The starting design is an antibody Fv set against a largely helical, lysine- and arginine-rich face of the regulatory protein RecX from Eubacteriales. All structures here are computed, and every effect on binding is judged from those models, with nothing measured.

Target sequence: MSRLTGNETTEELEKKAKQQAMVLLQRMDRTEAELRQKLKEKGYPIQAEDCAVNYVKAYHYIDDERYARHYIERNQKKKGRRLIQIELEKKGIDPLIINKCMDITEDTEWNAVVELLEKKTKGRLPQNEKEEQRLYAYCIRRGFPFGVVKSAMQHWNETVEIRQENV

Starting design: VH: EVQLVESGGGLVQPGGSLRLSCAASGFKIRYYDIHWVRQAPGKGLEWVASIWPYFGLSYYADSVKGRFTISADTSKNTAYLQMNSLRAEDTAVYYCARDDDEDLMGMAYWGQGTLVTVSS VL: DIQMTQSPSSLSASVGDRVTITCRASQSFDIDVAWYQQKPGKAPKLLIYSTSTLHSGVPSRFSGSRSGTDFTLTISSLQPEDFATYYCQQDEDIPGTFGQGTKVEIK

In silico complex, binder last:
Amino acid sequence: MSRLTGNETTEELEKKAKQQAMVLLQRMDRTEAELRQKLKEKGYPIQAEDCAVNYVKAYHYIDDERYARHYIERNQKKKGRRLIQIELEKKGIDPLIINKCMDITEDTEWNAVVELLEKKTKGRLPQNEKEEQRLYAYCIRRGFPFGVVKSAMQHWNETVEIRQENV
Amino acid sequence: EVQLVESGGGLVQPGGSLRLSCAASGFKIRYYDIHWVRQAPGKGLEWVASIWPYFGLSYYADSVKGRFTISADTSKNTAYLQMNSLRAEDTAVYYCARDDDEDLMGMAYWGQGTLVTVSS
Amino acid sequence: DIQMTQSPSSLSASVGDRVTITCRASQSFDIDVAWYQQKPGKAPKLLIYSTSTLHSGVPSRFSGSRSGTDFTLTISSLQPEDFATYYCQQDEDIPGTFGQGTKVEIK
């Protein structure tokens, strides 16, 4: 990869920016905002950045909707919708695209919380109100809606109580 | 460039109040946990309070609960720690910190700290 | 709050030595630990998060591991710039408590 010398013509900058974009995309899928940030870090001016980004968009080498759908699919069993939302916004994806892609069902989230609680506690019930509040907070910080967490925790508590009673 | 700058420290009498500010640049505080961590002279680190403005969640150490209030003004990109009913044991350097971009773990970015001295 | 008991409180070692610092959690919910380095008059610097993941820019001589409720920071070959105090922090429940610190001094 040729480094920028500071003497490049506009056409040379645009060509080098396209080449750099393709190198960056060979390693992983990226959002438009991330690609723009990487090109800016490499010293490309906005005109070359726009040229490269438009090029890779036209050929679907980047696609924020595709990125969002894959991110949601990959994370929906370990993260709640609220955390996935904020993470995609941090990556610079338009909230309208995120909302269009956010198809996580309440059942998916509910099951994810039950699994999270089992892993986190190793089957032990909270011993007091403070421990219970910590579990709620932990699930909320993982992005799950309060109502889903409440329902899942109630079910999980009953499940563990039944196990202990069958000893 | 991510930066956090604390201000508002100073000398105050026991029972008094101070408000610390944590001015952020290079990121939007709305999307991150912002933490206050203090360190008494010659002592270790002590977590004080945290806020995640996006979720509207605030948390406090037992030692400050009821006396300190953490808040954020996302329009000014600034977090605050309101400290009331100050005691000598609250004397410390107060740092603000932000979590890492990749995960909720770890306080990756720290300010320089601001000194609070509580003494008669 | 979860207590993080850090040991030793201080140690002396020579350049090139392997240094191990241990942090024990008082509760055994599945937690993660972060490790920080702090030099006098400076803010802490994140070394490791999620128990074993090296933060960007941290030398590979630093590593983290766990065994049950015991968490370990290892410096494989101590360097002169590693003189500092090291802290562990529990950071997966409500924002977490720190260990008491371990001061590392060179002989």
């Amino acid at each position: 990869m040729s480094r920028l010398t500071g003497n490049e013509t506009t056409e040379e900058l645009e060509k080098k920016a396209k080449q750099q974009a393709m190198v960056l995309l060979q390693r992983m899928d990226r959002t438009e905002a991330e690609l723009r940030q990487k090109l800016k870090e490499k010293g490309y001016p906005i005109q070359a950045e726009d040229c490269a980004v438009n090029y890779v968009k036209a050929y679907h080498y980047i696609d924020d909707e595709r990125y969002a759908r894959h991110y949601i699919e990959r994370n929906q069993k370990k993260k709640g919708r609220r955390l996935i939302q904020i993470e995609l916004e941090k990556k610079g994806i338009d909230p309208l695209i995120i909302n269009k892609c956010m198809d996580i069902t309440e059942d998916t989230e509910w099951n994810a919380v039950v699994e999270l609680l089992e892993k986190k506690t190793k089957g032990r019930l909270p011993q007091n109100e403070k421990e219970e509040q910590r579990l709620y907070a932990y699930c909320i910080r993982r992005g799950f809606p309060f109502g889903v967490v409440k329902s899942a925790m109630q079910h999980w508590n009953e499940t563990v109580e039944i196990r202990q009673e069958n000893v | 460039e991510v930066q956090l700058v604390e201000s508002g420290g100073g000398l105050v009498q026991p029972g008094g109040s101070l408000r610390l500010s944590c001015a952020a640049s290079g990121f939007k505080i709305r999307y991150y946990d912002i933490h206050w961590v203090r360190q008494a002279p010659g002592k270790g680190l002590e977590w004080v309070a945290s806020i995640w403005p996006y979720f509207g969640l605030s948390y406090y150490a037992d030692s400050v609960k009821g006396r300190f209030t953490i808040s954020a003004d996302t329009s000014k990109n600034t977090a605050y720690l309101q400290m009331n009913s100050l005691r000598a044991e609250d004397t410390a350097v107060y740092y603000c910190a932000r979590d890492d971009d990749e995960d909720l773990m770890g306080m990756a970015y720290w300010g320089q700290g601001t000194l609070v001295t509580v003494s008669s | 709050d979860i207590q993080m008991t850090q040991s030793p409180s201080s140690l002396s070692a020579s350049v090139g030595d392997r240094v191990t610092i241990t942090c024990r959690a008082s509760q055994s919910f599945d937690i993660d630990v972060a490790w920080y380095q702090q030099k006098p008059g400076k803010a802490p610097k994140l070394l490791i998060y999620s128990t074993s993941t090296l933060h960007s820019g941290v030398p590979s001589r630093f590593s983290g591991s766990r065994s049950g409720t015991d968490f370990t920071l290892t410096i494989s070959s101590l360097q002169p710039e590693d003189f500092a105090t090291y802290y562990c922090q529990q950071d997966e429940d409500i924002p977490g408590t720190f260990g008491q610190g371990t001061k590392v001094e060179i002989k």

The prefixes H: and L: mark the binder's heavy and light chains, each numbered sequentially, and unprefixed residues belong to the target. In CDR-H1, H:Tyr31 and H:Tyr32 lie against Lys90, while H:Asp33 forms a salt bridge with Arg141. CDR-H2 covers Arg82, Leu83, Ile86, Ala137 and Ile140 with aromatic and aliphatic side chains. The light chain gathers around Lys120, which meets L:Phe29, L:Asp30 and L:Asp93, and L:Glu92 hydrogen-bonds to Tyr138.

H:Y32W/H:W52I/L:E92I renders the binder less potent in the prediction. H:Trp32 rests on Lys90 as the tyrosine did, but H:Ile52 gives up the tryptophan's packing on Leu83 and Ile86. L:Ile92 cannot donate or accept a side-chain hydrogen bond and only grazes Tyr138 and Lys120. Either loss could explain the result, and the starting design remains the running best.

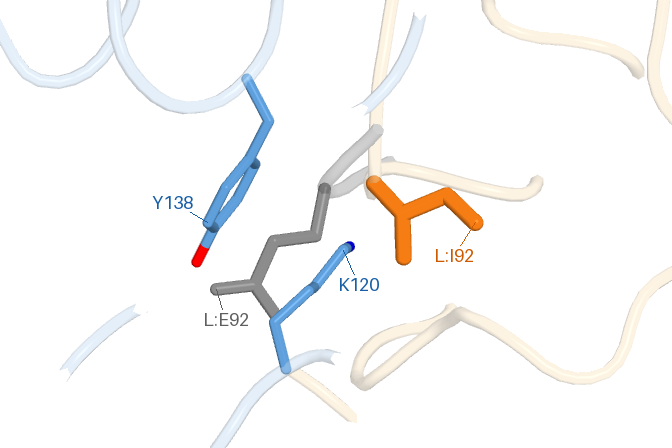
L:E92I beside Lys120 and Tyr138, with the old side chain in gray, the new one in orange and target residues in blue. Throughout, dashed lines are the polar contacts of just the one model drawn; the text counts only contacts that most of the models share.

In the H:Y31K/H:D33E/L:E92D variant, the modelled bond with the target is stronger than in the running best. H:Lys31 loses the tyrosine's contact with Glu89 but still packs on Ile86 and Lys90, adding a backbone hydrogen bond to the latter. H:Glu33 keeps the Arg141 salt bridge. L:Asp92 trades the hydrogen bond to Tyr138 for salt bridges with Lys120 and Arg142 and a backbone hydrogen bond to Arg141, while still packing on the ring. Nearby, H:Asp103 in CDR-H3 pairs with Lys79. The shorter acid at L:92 appears well placed among these basic residues, though no substitution can be credited alone. All three are carried forward.

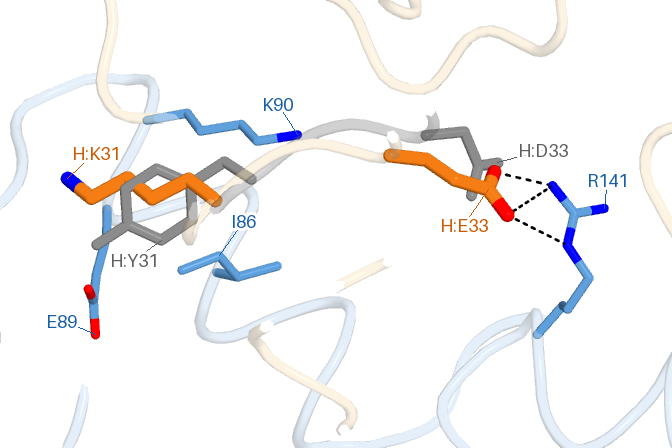
H:Y31K and H:D33E with Ile86, Glu89, Lys90 and Arg141.

For H:L57K/L:I31L/L:D91H, the predicted binding outlook is negative. H:Leu57 packs on Ile140, whereas the lysine hardly reaches it. L:Leu31 is as marginal to Lys120 as the isoleucine was, and L:His91 gains a backbone hydrogen bond to Arg141 while removing an acid beside it. Poorer hydrophobic contact and a more positive binder facing a basic surface are both plausible costs.

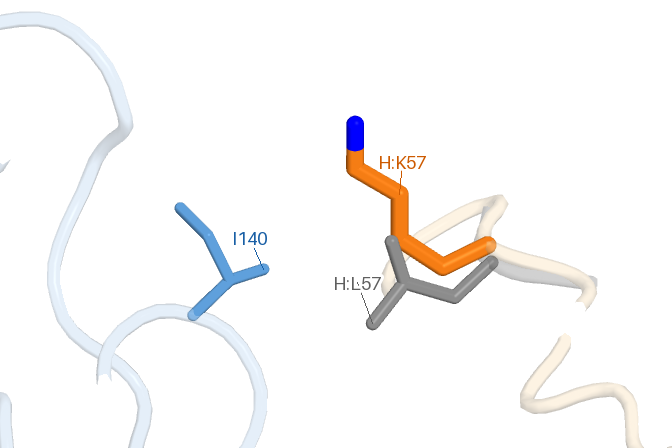
H:L57K next to Ile140.

H:L57R alone renders the binder less potent, as modelled. The arginine does pack on Ile140, so lost contact there cannot be the whole explanation. Elsewhere, H:Asp103 leaves Lys79 and H:Leu104 gains contacts with Leu83 and Arg141. Taken with the lysine variant, this suggests that a positive charge is unwelcome at H:57, close to Arg141.

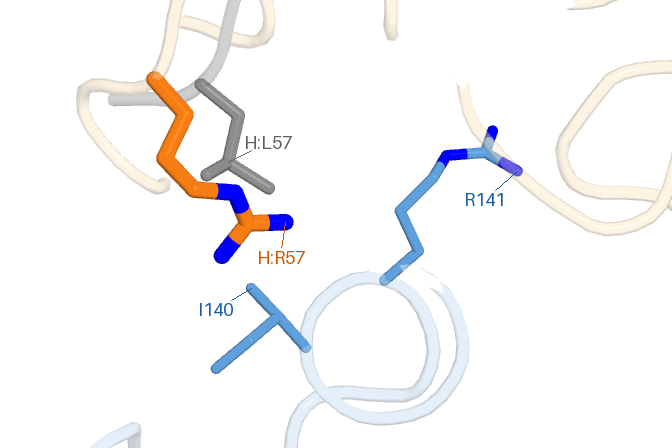
H:L57R with Ile140 and Arg141.

In the H:Y54L variant, the computed bond is weaker than in the running best. H:Tyr54 packs on Arg82 and Ile86 and hydrogen-bonds to Arg82 through both its backbone and its side chain. Leucine keeps the backbone bond and the Ile86 contact but loses the rest. The site seems to use the ring and hydroxyl of tyrosine, which hydrophobic bulk alone does not replace.

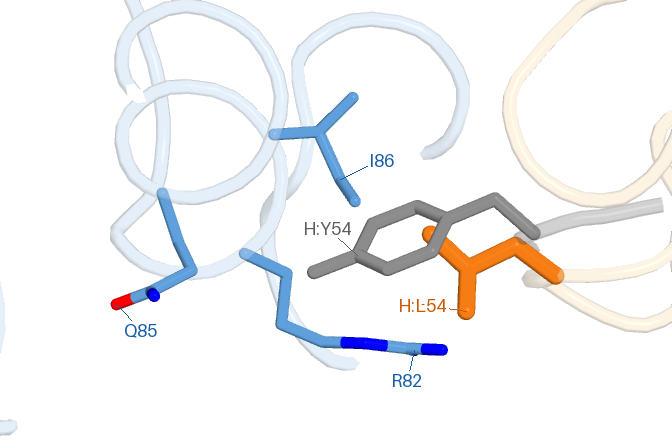
H:Y54L with Arg82, Gln85 and Ile86.

The predicted outlook for H:E33D/H:E102Y/L:D30Y is strongly negative. The complex no longer settles into a reliable pose, so only the old contacts can be read. H:Glu33 pairs with Arg141, H:Glu102 pairs with Lys91, and L:Asp30 holds Lys120 through packing and backbone hydrogen bonds. Aspartate at H:33 already reached Arg141 in the starting design, which makes the two acid-to-tyrosine substitutions the likelier causes.

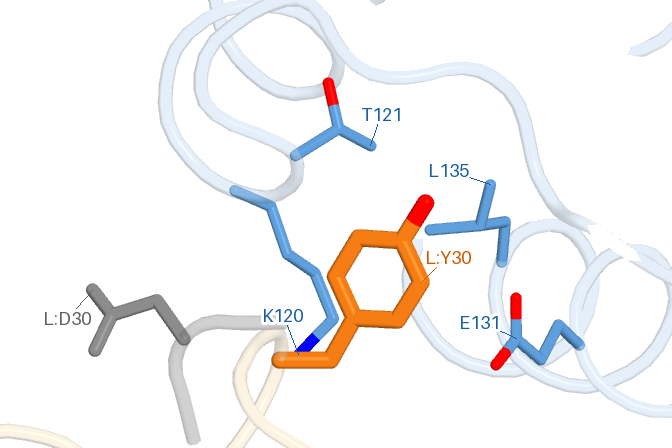
L:D30Y laid onto the earlier design's pose, with Lys120, Thr121, Glu131 and Leu135.

H:D101L/H:D103H/L:I31F is predicted to render the binder far less potent. Again the model finds no dependable placement. H:Asp101 only brushes Lys90, and L:Ile31 only brushes Lys120, while H:Asp103 has a salt bridge with Lys79 and sits close to the like-charged Glu87. Stripping two acids from CDR-H3 may weaken its attraction to the target or change the loop's shape, but the added bulk at L:31 could also contribute.

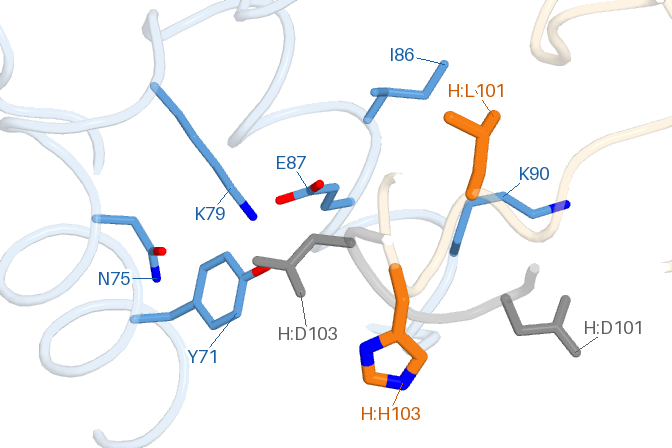
H:D103H and H:D101L with Tyr71, Asn75, Lys79, Ile86, Glu87 and Lys90.

In the H:Y54E/L:D30P/L:D92S variant, the expected bond is much weaker than in the running best. H:Glu54 keeps Ile86 but loses Arg82, despite their opposite charges. L:Pro30, which has no backbone NH to donate, leaves Lys120 and lies against Leu135 and Tyr138. L:Ser92 retains the Tyr138 packing and the backbone bond to Arg141 but cannot form the salt bridges with Lys120 and Arg142. Several anchors go together, so their shares of the loss are unknown.

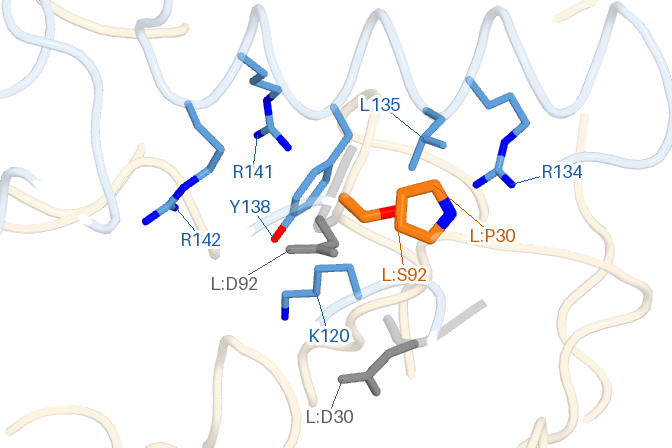
L:D92S and L:D30P with Lys120, Arg134, Leu135, Tyr138, Arg141 and Arg142.

H:F55Y also has a strongly negative predicted outlook. H:Phe55 fits against Arg82, Leu83 and Gly143. Tyrosine stays on Arg82 and gains a hydrogen bond to the backbone of Leu83, but it no longer packs on Leu83 or Gly143, and H:Asp103 parts from Lys79. The likely reading is a snug site where making room for a hydroxyl costs more than the new bond returns.

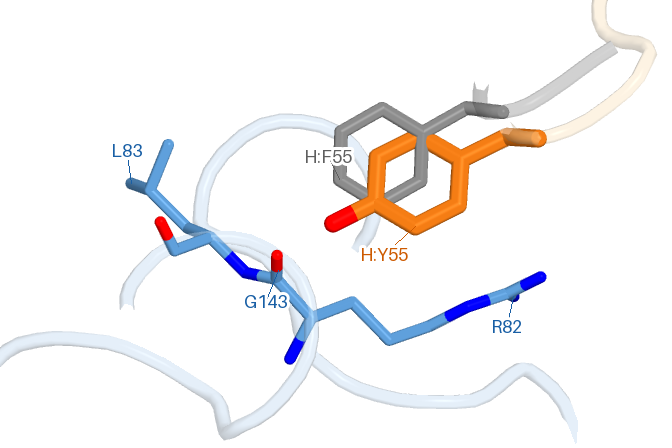
H:F55Y with Arg82, Leu83 and Gly143.

L:D93F renders the binder more potent in the model. In the running best, L:Asp93 lies against Arg134 and Tyr138 and has no salt bridge, so its charge appears to contribute little. Phenylalanine keeps those neighbors and extends to Leu135, giving this partly hydrophobic stretch of helix a better-matched partner. CDR-H3 adjusts too: H:Glu102 packs on Tyr71, and H:Asp103 exchanges Lys79 for packing on Leu83 and a backbone hydrogen bond to Glu87. The Lys79 pairing is therefore dispensable in this setting. The substitution is carried forward into the running best.

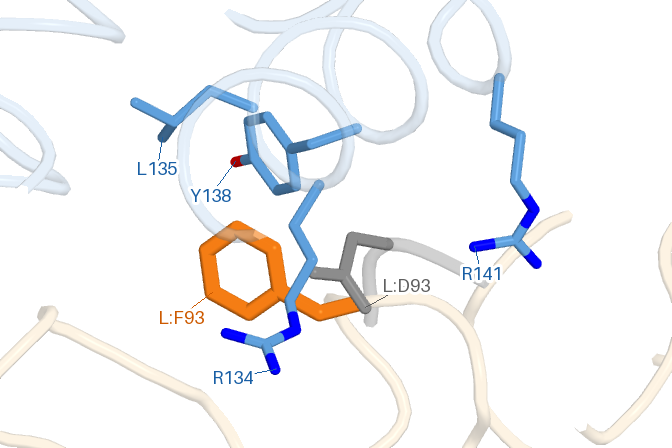
L:D93F with Arg134, Leu135, Tyr138 and Arg141.

In the L:D30G variant, the predicted bond is far weaker than in the running best. The packing and backbone hydrogen bonds between L:Asp30 and Lys120 dwindle to a glancing contact, and the recent CDR-H3 contacts with Tyr71, Leu83 and Glu87 disappear. Glycine could in principle make the same main-chain bonds, so the aspartate probably helps hold the loop in position against the lysine. The tyrosine and proline variants are consistent with this.

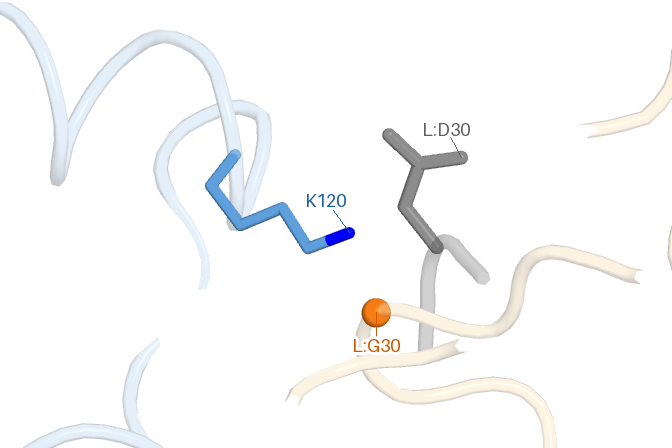
L:D30G at Lys120, with the old binder laid onto the new pose.

For L:D92Y, the computed binding outlook is strongly negative. L:Asp92 bridges to Lys120 and Arg142 and packs on Tyr138, while the tyrosine finds no stable partner. The Fv appears to shift, since L:Asp1 now pairs with Lys130 and Arg134 and CDR-H3 loses the same contacts as in the glycine variant. Together with the isoleucine and serine results, this points to a need for negative charge at L:92.

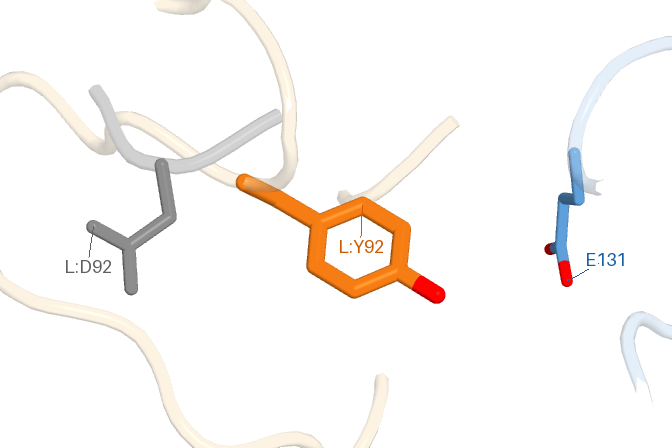
L:D92Y with Glu131, the old binder laid onto the new pose.

H:D103V/L:F29K/L:I94D is expected to render the binder much less potent. No trustworthy pose emerges. In the running best, H:Asp103 has a salt bridge with Lys90, L:Phe29 nestles among Lys120, Thr121, Arg124 and Leu135, and L:Ile94 packs on Arg141. Putting lysine in place of a ring surrounded by basic residues looks especially costly, but the three effects cannot be separated.

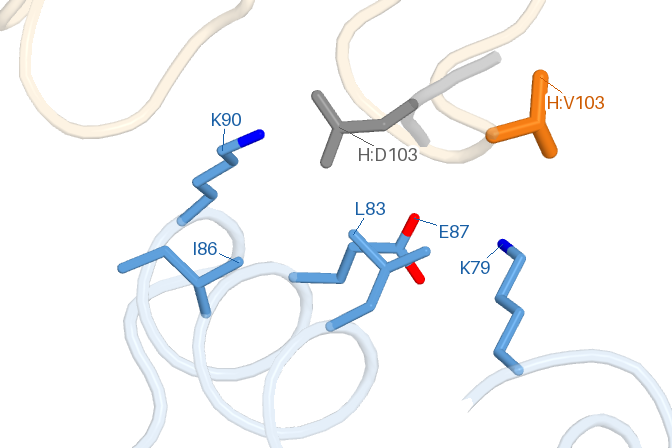
H:D103V laid onto the earlier design's pose, with Lys79, Leu83, Ile86, Glu87 and Lys90.

In the H:E102D variant, the modelled bond is about as strong as in the running best. H:Glu102 packs on Tyr71 and Lys91 and forms salt bridges with Arg74 and Lys91. The shorter aspartate keeps only the Lys91 salt bridge, which suggests that the glutamate's extra reach adds little. Glutamate is retained.

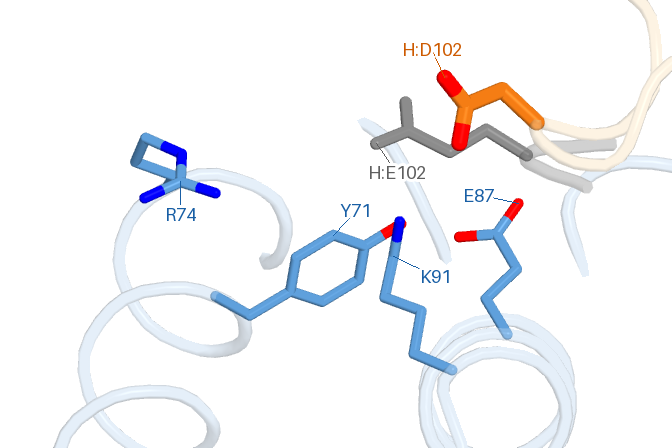
H:E102D with Tyr71, Arg74, Glu87 and Lys91.

The best design overall carries H:Y31K/H:D33E/L:E92D/L:D93F. It is predicted to bind far better than the starting design, with a confidently modelled interface.

Final design: VH: EVQLVESGGGLVQPGGSLRLSCAASGFKIRKYEIHWVRQAPGKGLEWVASIWPYFGLSYYADSVKGRFTISADTSKNTAYLQMNSLRAEDTAVYYCARDDDEDLMGMAYWGQGTLVTVSS VL: DIQMTQSPSSLSASVGDRVTITCRASQSFDIDVAWYQQKPGKAPKLLIYSTSTLHSGVPSRFSGSRSGTDFTLTISSLQPEDFATYYCQQDDFIPGTFGQGTKVEIK

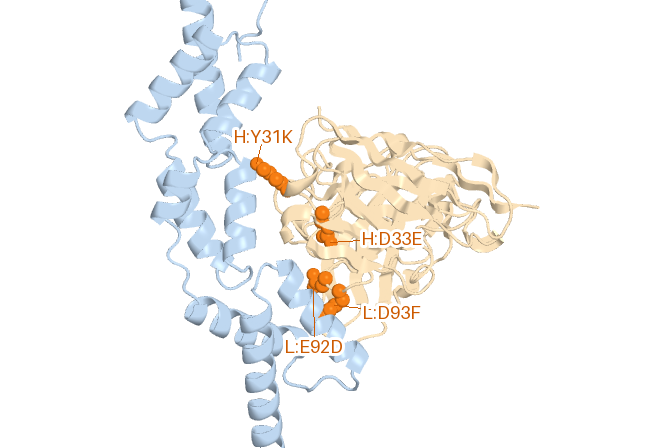
The whole final complex, with the target in pale blue, the binder in pale orange and the side chains that differ from the start as orange spheres.

The predictions favor a binder that meets this target's basic residues with well-placed acids and covers the helical surfaces between them with rings. The best-supported acids are L:Asp30 against Lys120 and L:Asp92 between Lys120 and Arg142. An acid at H:33 pairs with Arg141, and either length serves at H:102 opposite Lys91. H:Asp103 is worth keeping, though it was only replaced alongside other residues.

For packing, the models prefer tyrosine at H:54 on Arg82 and Ile86, phenylalanine at H:55 on Leu83 and Gly143, leucine at H:57 on Ile140, and phenylalanine at L:93 on Leu135 and Tyr138. H:Trp52 and L:Phe29 also carry the interface, on less direct evidence. The predictions argue against a hydroxyl on the H:55 ring, positive charge at H:57, glycine at L:30, and trading a paired acid for a bulky neutral side chain. An acid without a charged partner, lying beside hydrophobic surface, is the more promising place to try an aromatic.